Target, sporulation protein YabP from Halolactibacillus: MLENYPVDLHEQKEHSMTILNRTFVKMVGVTDVESFDSTTFLLNTVKGHCFIKGENLQLKTLDLNARLIEVEGLIIDVSYMDHQQKKSWFSQYFK

Starting binder, a nanobody: QVQLQESGGGLVQPGGSLRLSCAASGTTIRLHIMGWYRQAPGKERELVASINRNGETIYAESVEGRFTISRDNVKNTLYLQMNSLKPEDTAMYYCRDSDSGSWGQGTQVTVSS

Co-folded model of the target and the binder:
């Protein structure tokens, strides 16, 4: 049973991220892009909202069937907004 | 109160074109992040295209080169030009204003056989 355990289990609800040389991010498990510009991406993922801060950020791939995003540019910060998401996110977008 | 009303859906043959409109009231969408989403029966709603506050756009890979999102700030209306339609584009299409969190009621696009 353990030998069969999970060659592909991570593909169903997996979230992962690879940052190469701080100039490229590949992220799996992305379900939506809430906000984007050349300095920020706010992404919905299967494990919460993920904020990417950088410079000259540019979307290279958005394949939501594969739950994949690829972003180029200088990567400065990557952070998640979990349980505090409602208050922080709401204060940024409350009109 | 923000309201979004989609129109322009319909039945179209493969290879055809449609232009969807999303008329906004109760807010001005000029500096908002706006998007078009679609949902086929039994599937999750997915982002198709989005336009940010600066007019920059992103597209899902499955529609890039065929669909164009745009915004008319005088008419306060978001558009989706859909060219070279395929059966897999069949879905209910929704307009979203990400700043307000509001959704339209949707317009059906059906690409026959």
């Amino acid at each position: 049973m353990l030998e069969n355990y999970p060659v592909d289990l991570h593909e169903q609800k997996e979230h992962s991220m690879t940052i190469l040389n701080r100039t490229f991010v590949k992220m799996v498990g992305v379900t939506d892009v809430e906000s984007f510009d050349s300095t920020t991406f706010l992404l919905n993922t299967v494990k919460g909202h993920c904020f990417i801060k950088g410079e000259n950020l540019q979307l290279k791939t958005l394949d939501l069937n594969a739950r994949l995003i690829e972003v180029e540019g200088l990567i400065i910060d990557v952070s998640y907004m979990d349980h505090q998401q409602k208050k922080s996110w709401f204060s940024q977008y409350f009109k | 109160q923000v309201q979004l009303q989609e129109s322009g859906g319909g039945l179209v043959q493969p290879g055809g074109s449609l232009r969807l409109s999303c008329a906004a009231s109760g807010t001005t969408i000029r500096l908002h992040i706006m998007g078009w989403y679609r949902q086929a029966p039994g599937k999750e709603r997915e982002l198709v295209a989005s336009i940010n506050r600066n007019g920059e756009t992103i597209y899902a890979e499955s529609v890039e080169g065929r669909f164009t999102i745009s915004r008319d700030n005088v008419k306060n209306t978001l558009y989706l030009q859909m060219n070279s339609l395929k059966p897999e584009d069949t879905a209910m299409y929704y307009c979203r204003d990400s700043d307000s969190g509001s959704w339209g009621q949707g317009t059906q696009v059906t690409v026959s056989s």

The site centred on a strand of the target running from D32 to D37, acidic residues interspersed with the hydrophobic V33 and F36, and extended to the target's L59 through R67. All binding outcomes here were predicted from modeled complexes, and neither they nor the structures were measured. Residues are numbered sequentially along each chain, without an antibody numbering scheme.

In the starting model, the binder's CDR2 gathered around target F36: S50 and N52 packed against it, N52 hydrogen-bonded to its backbone, and I58 lay across target V33, F36 and L59. Binder I33, in CDR1, rested on target S35. From the framework, Y37 hydrogen-bonded to target D32, L47 packed against target V33, E44 formed a salt bridge with target R67, and E61 made a backbone hydrogen bond with target L62. Each variant was built on the best design so far, the working design, and compared with it. Replacements always refer to the binder.

## Variant 1: I33E, R53S and R96K

Modeling suggested that, with I33E, R53S and R96K, the binder lost much of its affinity. No reliable pose emerged. I33 had packed against target S35, while R53 in CDR2 had grazed target Y93, and R96 in CDR3 had grazed target D32 and E34. A glutamate beside so acidic a strand may have been repelled, but the three effects could not be separated.

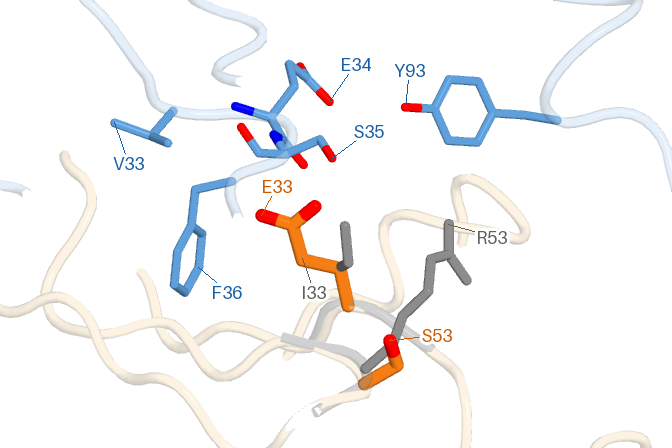
I33E and R53S laid onto the earlier design's pose near target E34, S35 and Y93, with old side chains gray, new ones orange and target residues blue. The close-ups each come from a single predicted structure, whose polar contacts are dashed; the text goes by what most predictions agree on, which may be fewer bonds.

## Variant 2: R53L, E56R and Y59L

R53L, E56R and Y59L, applied together in CDR2, yielded a far looser predicted binder. The original residues had made only glancing contacts: R53 with target Y93, E56 with target F36, D37 and S38, and Y59 with target L62. Such light contacts did not explain why the variant could not be placed with confidence.

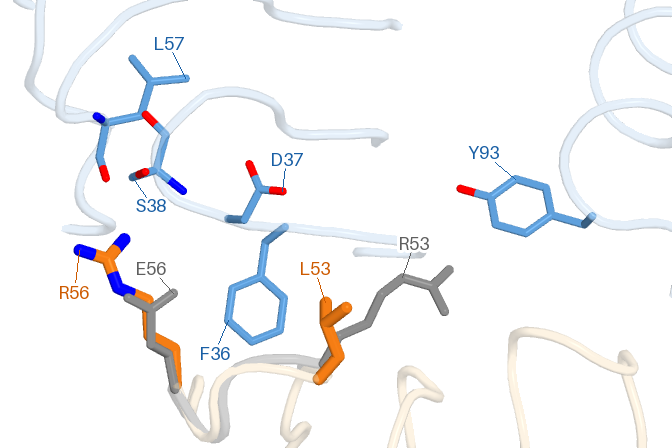
E56R and R53L laid onto the earlier design's pose, with target F36, D37, S38 and Y93.

## Variant 3: R53K, E56N and I58V

Carrying R53K, E56N and I58V, the binder was predicted to be much weaker than the working design. Its pose was uncertain. Of the three residues, only I58 had packed firmly, against target V33, F36 and L59. Valine is one carbon shorter and may have underfilled that hydrophobic patch, although it was never tested alone.

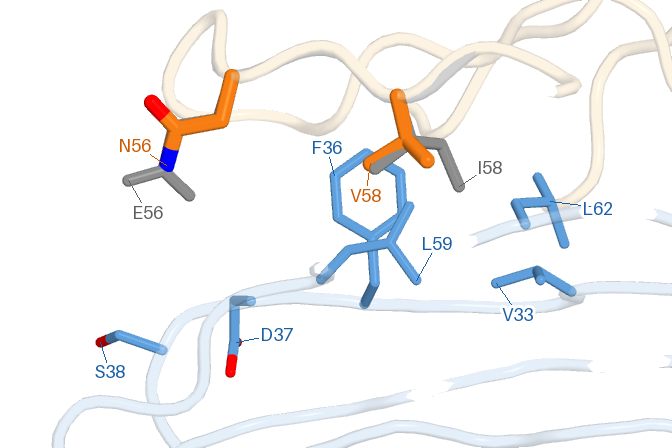
I58V and E56N laid onto the earlier design's pose, with target V33, F36, D37 and L59.

## Variant 4: D99Y

The D99Y variant's predicted affinity decreased sharply. D99, in CDR3, had made no lasting contact with the target, and the tyrosine variant had no dependable pose, so the contacts offered no explanation. The starting sequence remained the working design.

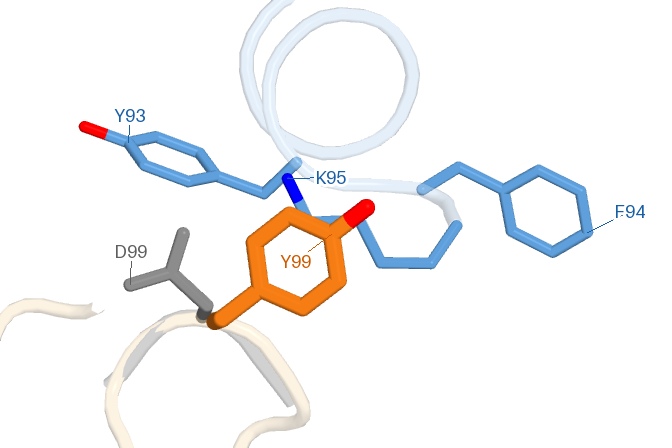
D99Y laid onto the earlier design's pose, with target Y93, F94 and K95.

## Variant 5: I33V and T57V

Under I33V and T57V, the interface was expected to become stronger. Binder V33 packed against target S35 as the isoleucine had, and V57 in CDR2 only brushed target F36, like the threonine before it. The new contact lay in CDR3, where S98 hydrogen-bonded to the backbone of target E34. The smaller residue at 33 may have let the binder settle closer to the strand, but neither replacement could be credited alone. Both were carried forward.

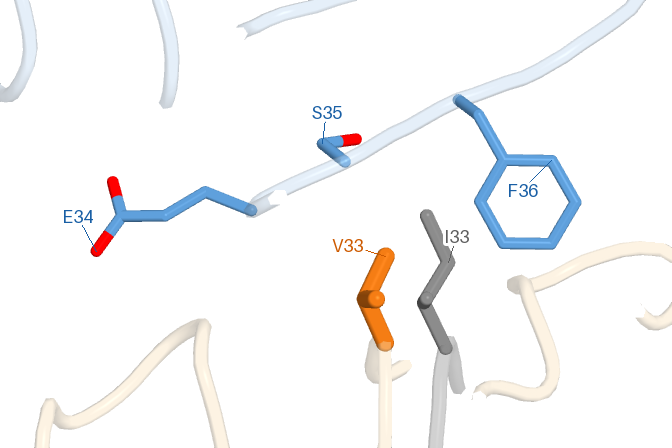
I33V with target E34, S35 and F36.

## Variant 6: L31D

For L31D, the predicted effect on binding was neutral. Neither the leucine nor the aspartate at this CDR1 position held a steady contact with the target, which probably explained why exchanging a hydrophobic side chain for a charged one mattered so little. It was not adopted.

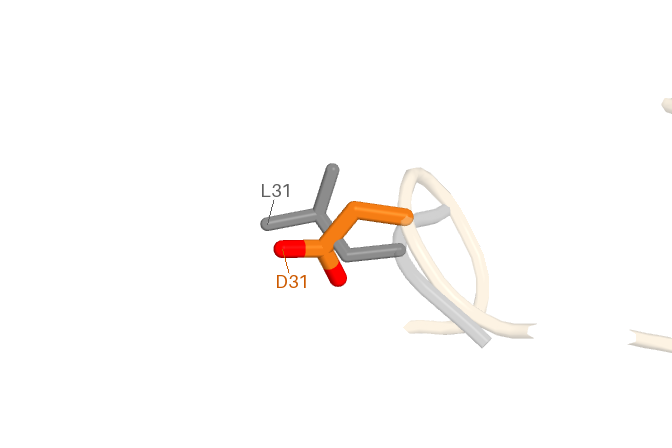
L31D, with no target residue close enough to be drawn.

## Variant 7: S98K

Modeling suggested that, upon S98K, the binder retained its affinity. The serine's hydrogen bond to the backbone of target E34 gave way to one from K98 to the backbone of target V33. The lysine also packed against E34, and binder S50, whose contact with target F36 had slackened in the working design, packed against it again. Lysine seemed compatible with the acidic strand, but the exchange brought no clear gain and the working design stood.

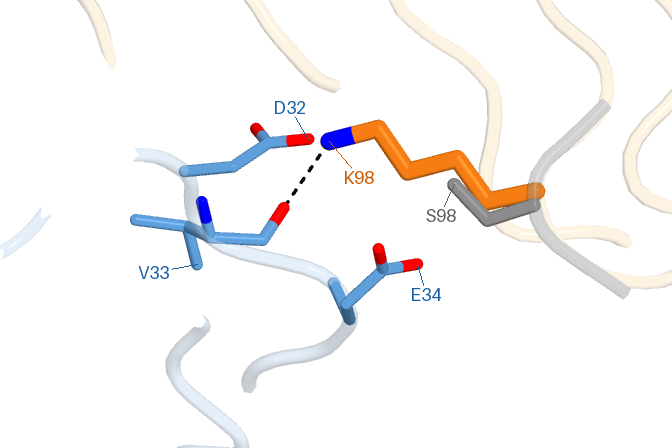
S98K with target D32, V33 and E34.

## Variant 8: S98K and D99Y

S98K and D99Y together yielded a much looser binder in the prediction. K98 made the same contacts as before, and Y99 packed against target F94, where D99 had touched nothing steadily. Binder R53, which packed against F94 in the working design, lost that contact. Since S98K alone had been neutral, the tyrosine was implicated, perhaps because it competed with the arginine for the same aromatic ring.

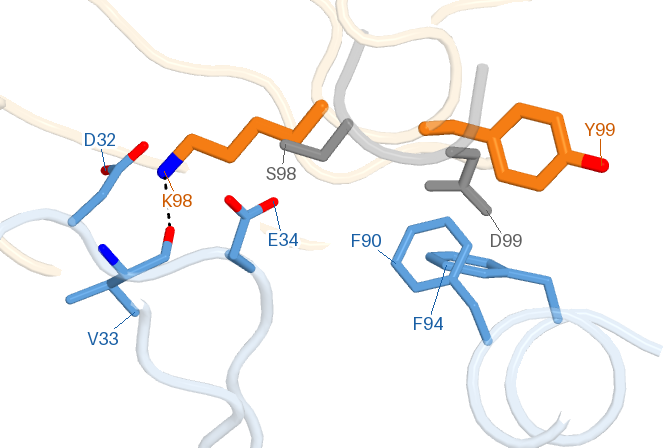
S98K and D99Y with target V33, E34, F90 and F94.

## Variant 9: N52F

Carrying N52F, the binder was probably far weaker than the working design. N52 had both packed against target F36 and hydrogen-bonded to its backbone. A phenylalanine side chain cannot make that bond and needs more room, either of which could account for the absence of a credible pose.

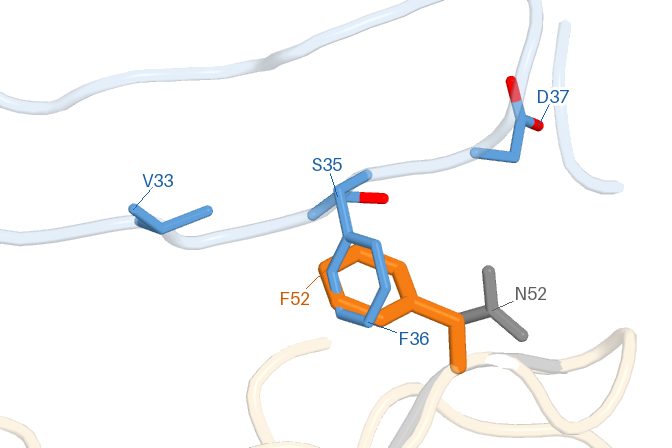
N52F laid onto the earlier design's pose, with target S35, F36 and D37.

## Variant 10: N54L

The computed affinity of the N54L variant fell steeply, and its pose was left unresolved. N54, in CDR2, had only skimmed target D37. Leucine is a poor neighbour for a carboxylate, and asparagine often supports tight turns, but the faint contact could not establish either explanation.

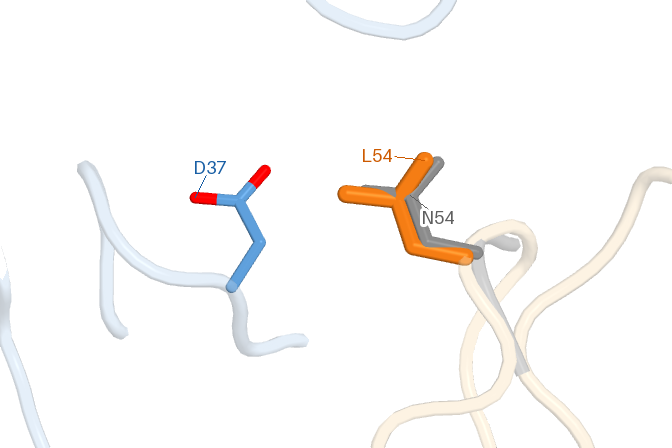
N54L laid onto the earlier design's pose, with target D37.

## Variant 11: S98D

Under S98D, the interface was predicted to become much weaker. The serine had hydrogen-bonded to the backbone of target E34, whereas the aspartate variant found no convincing pose. Because lysine had been tolerated here, greater size was an unlikely cause. Repulsion from the target's acidic strand fitted both results better.

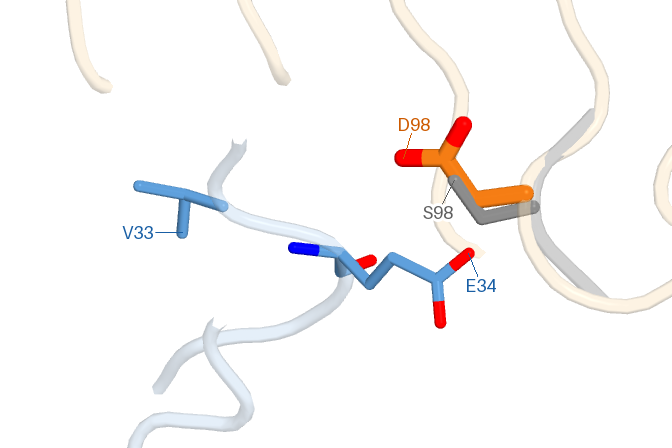
S98D laid onto the earlier design's pose, with target V33 and E34.

## Variant 12: S50A

For S50A, the modeled verdict on binding was strongly unfavorable. The alanine packed against target F36, which the serine had only brushed in the working design, while binder R53 lost its packing against target F94. Removing the hydroxyl may have shifted CDR2, though the contacts did not readily explain so large a loss. Closer packing at one position was no guarantee of a better design.

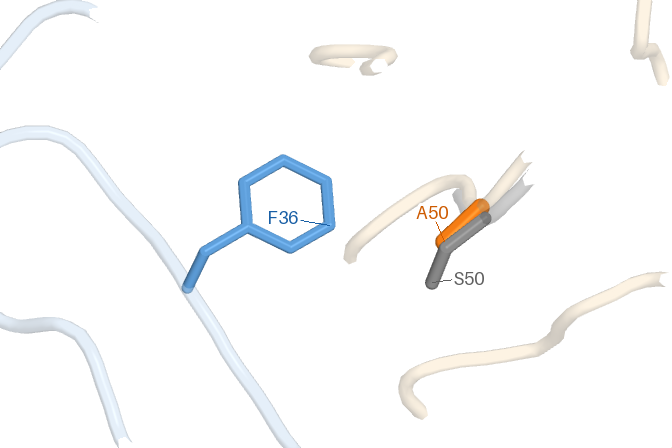
S50A with target F36.

## Variant 13: L31D, R53K and S98K

Modeling suggested that, with L31D, R53K and S98K, the binder gained affinity. D31 still had no steady partner, and K53 merely grazed target F94, against which the arginine had packed. K98 again packed against target E34 and hydrogen-bonded to the backbone of target V33, and binder S50 packed against target F36.

L31D and S98K had each been neutral alone, so the gain arose from R53K or from the combination, and the contacts did not show which. All three replacements entered the working design.

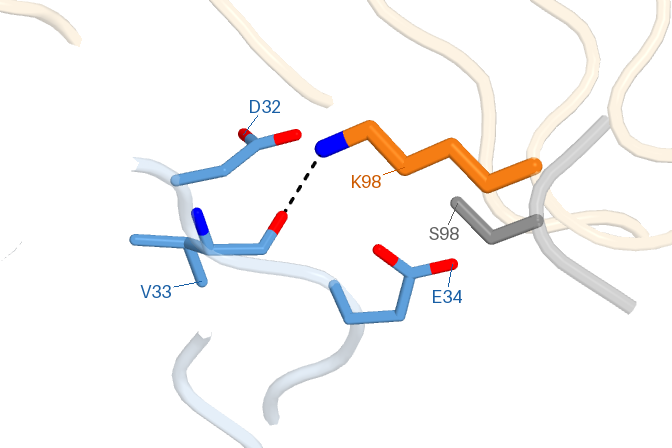
S98K with target D32, V33 and E34.

## Variant 14: D99S

D99S yielded a binder predicted to be equivalent to the working design. The serine packed against target F94, where the aspartate had lacked a partner, but binder V33 lost its packing against target S35. The two changes may have cancelled, and the replacement was not kept.

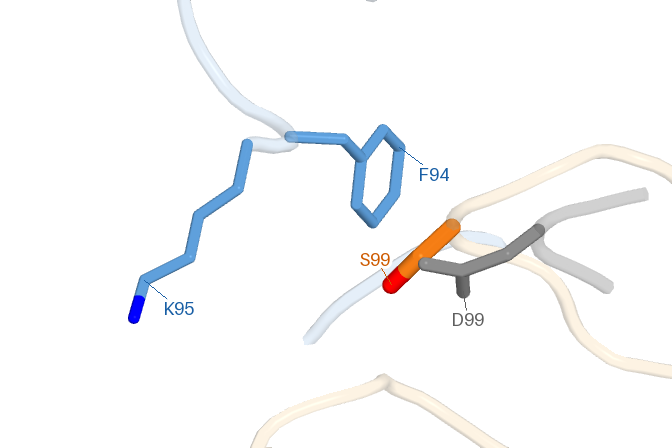
D99S with target F94 and K95.

## Variant 15: D99Y

Carrying D99Y, the binder was predicted to be stronger than the working design. Unlike the aspartate, Y99 packed against both F94 and K95 at the target's C-terminus, as suits a broad ring beside another ring and the aliphatic stem of a lysine. CDR1 also engaged target K95: H32 packed against it, and the previously idle D31 both packed against it and formed a salt bridge.

The same tyrosine had fared badly in variants 4 and 8, and this design differed from variant 8 only by L31D and R53K. Plausibly, D31 supplied a partner for target K95, K53 left F94 more accessible, or both. D99Y was carried forward.

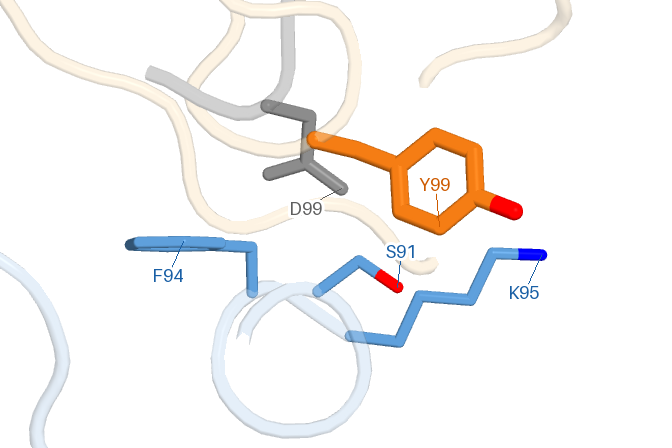
D99Y with target S91, F94 and K95.

## Variant 16: S50T, I58H and Y59V

With S50T, I58H and Y59V, predicted affinity decreased greatly, and no pose could be trusted. S50 had packed against target F36 and I58 against target V33, F36 and L59, while binder Y59 had lightly touched target L59 and L62. A polar histidine on this hydrophobic patch, or a branched threonine crowding F36, could have been responsible, but neither was isolated.

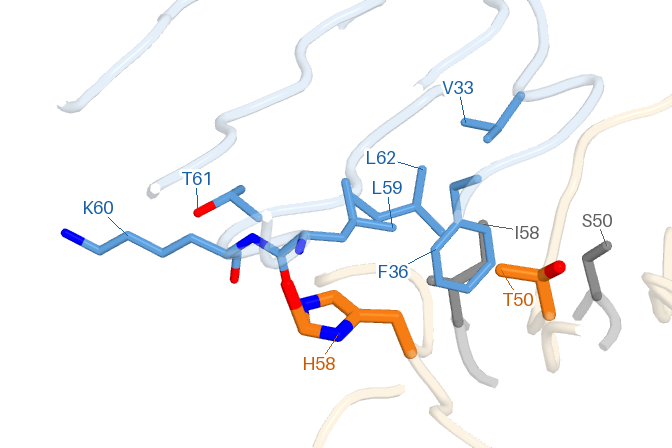
I58H and S50T laid onto the earlier design's pose, with target V33, F36, L59 and L62.

## Variant 17: H32Q, N52F and K53Q

Under H32Q, N52F and K53Q, the interface was expected to weaken severely. The variant had no well-defined pose. Binder H32 and K53 had both packed against target K95, and N52 had bonded to the backbone of target F36. N52F had already been damaging alone in an earlier design, so little could be inferred about the glutamines.

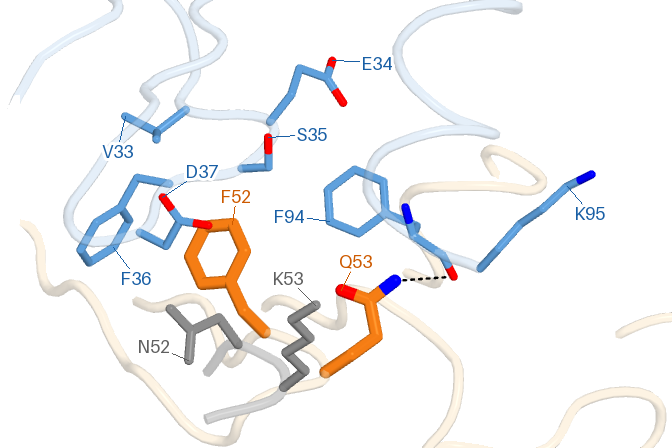
N52F and K53Q laid onto the earlier design's pose, with target S35, F36, F94 and K95.

## The final design and the target's preferences

Variant 15 was the best design overall, combining L31D, I33V, R53K, T57V, S98K and D99Y. It was predicted to bind far better than the starting nanobody, with a confidently modeled interface.

Final sequence: QVQLQESGGGLVQPGGSLRLSCAASGTTIRDHVMGWYRQAPGKERELVASINKNGEVIYAESVEGRFTISRDNVKNTLYLQMNSLKPEDTAMYYCRDKYSGSWGQGTQVTVSS

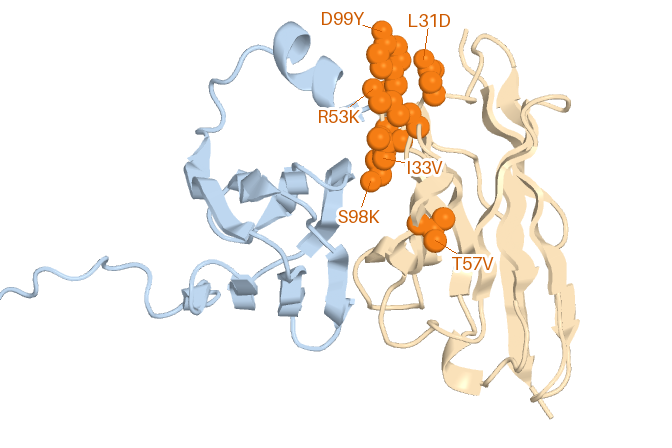
The whole final complex, with the target pale blue, the binder pale orange and side chains that differ from the start as orange spheres.

The predictions favored keeping the CDR2 arrangement around target F36: serine at binder position 50, a hydrogen-bonding asparagine at 52, and hydrophobic isoleucine at 58. The framework contacts of Y37, E44, L47 and E61 persisted but were never varied. Along the acidic strand, the predictions favored neutral or basic partners. Binder R96 ended in a salt bridge with target E34, position 98 accepted serine or lysine, and valine at 33 packed against target S35 and F94, adding a backbone hydrogen bond to F94.

At the target's F94 and K95, the models favored a cluster of binder residues, with an aromatic ring at 99, an acid at 31, and H32 and K53 packing alongside. They disfavored tyrosine at 99 while L31 and R53 remained, as well as aspartate at 98, phenylalanine at 52, leucine at 54 and alanine at 50. Glutamate at 33 and valine or histidine at 58 were also suspect, although each had appeared only alongside other replacements.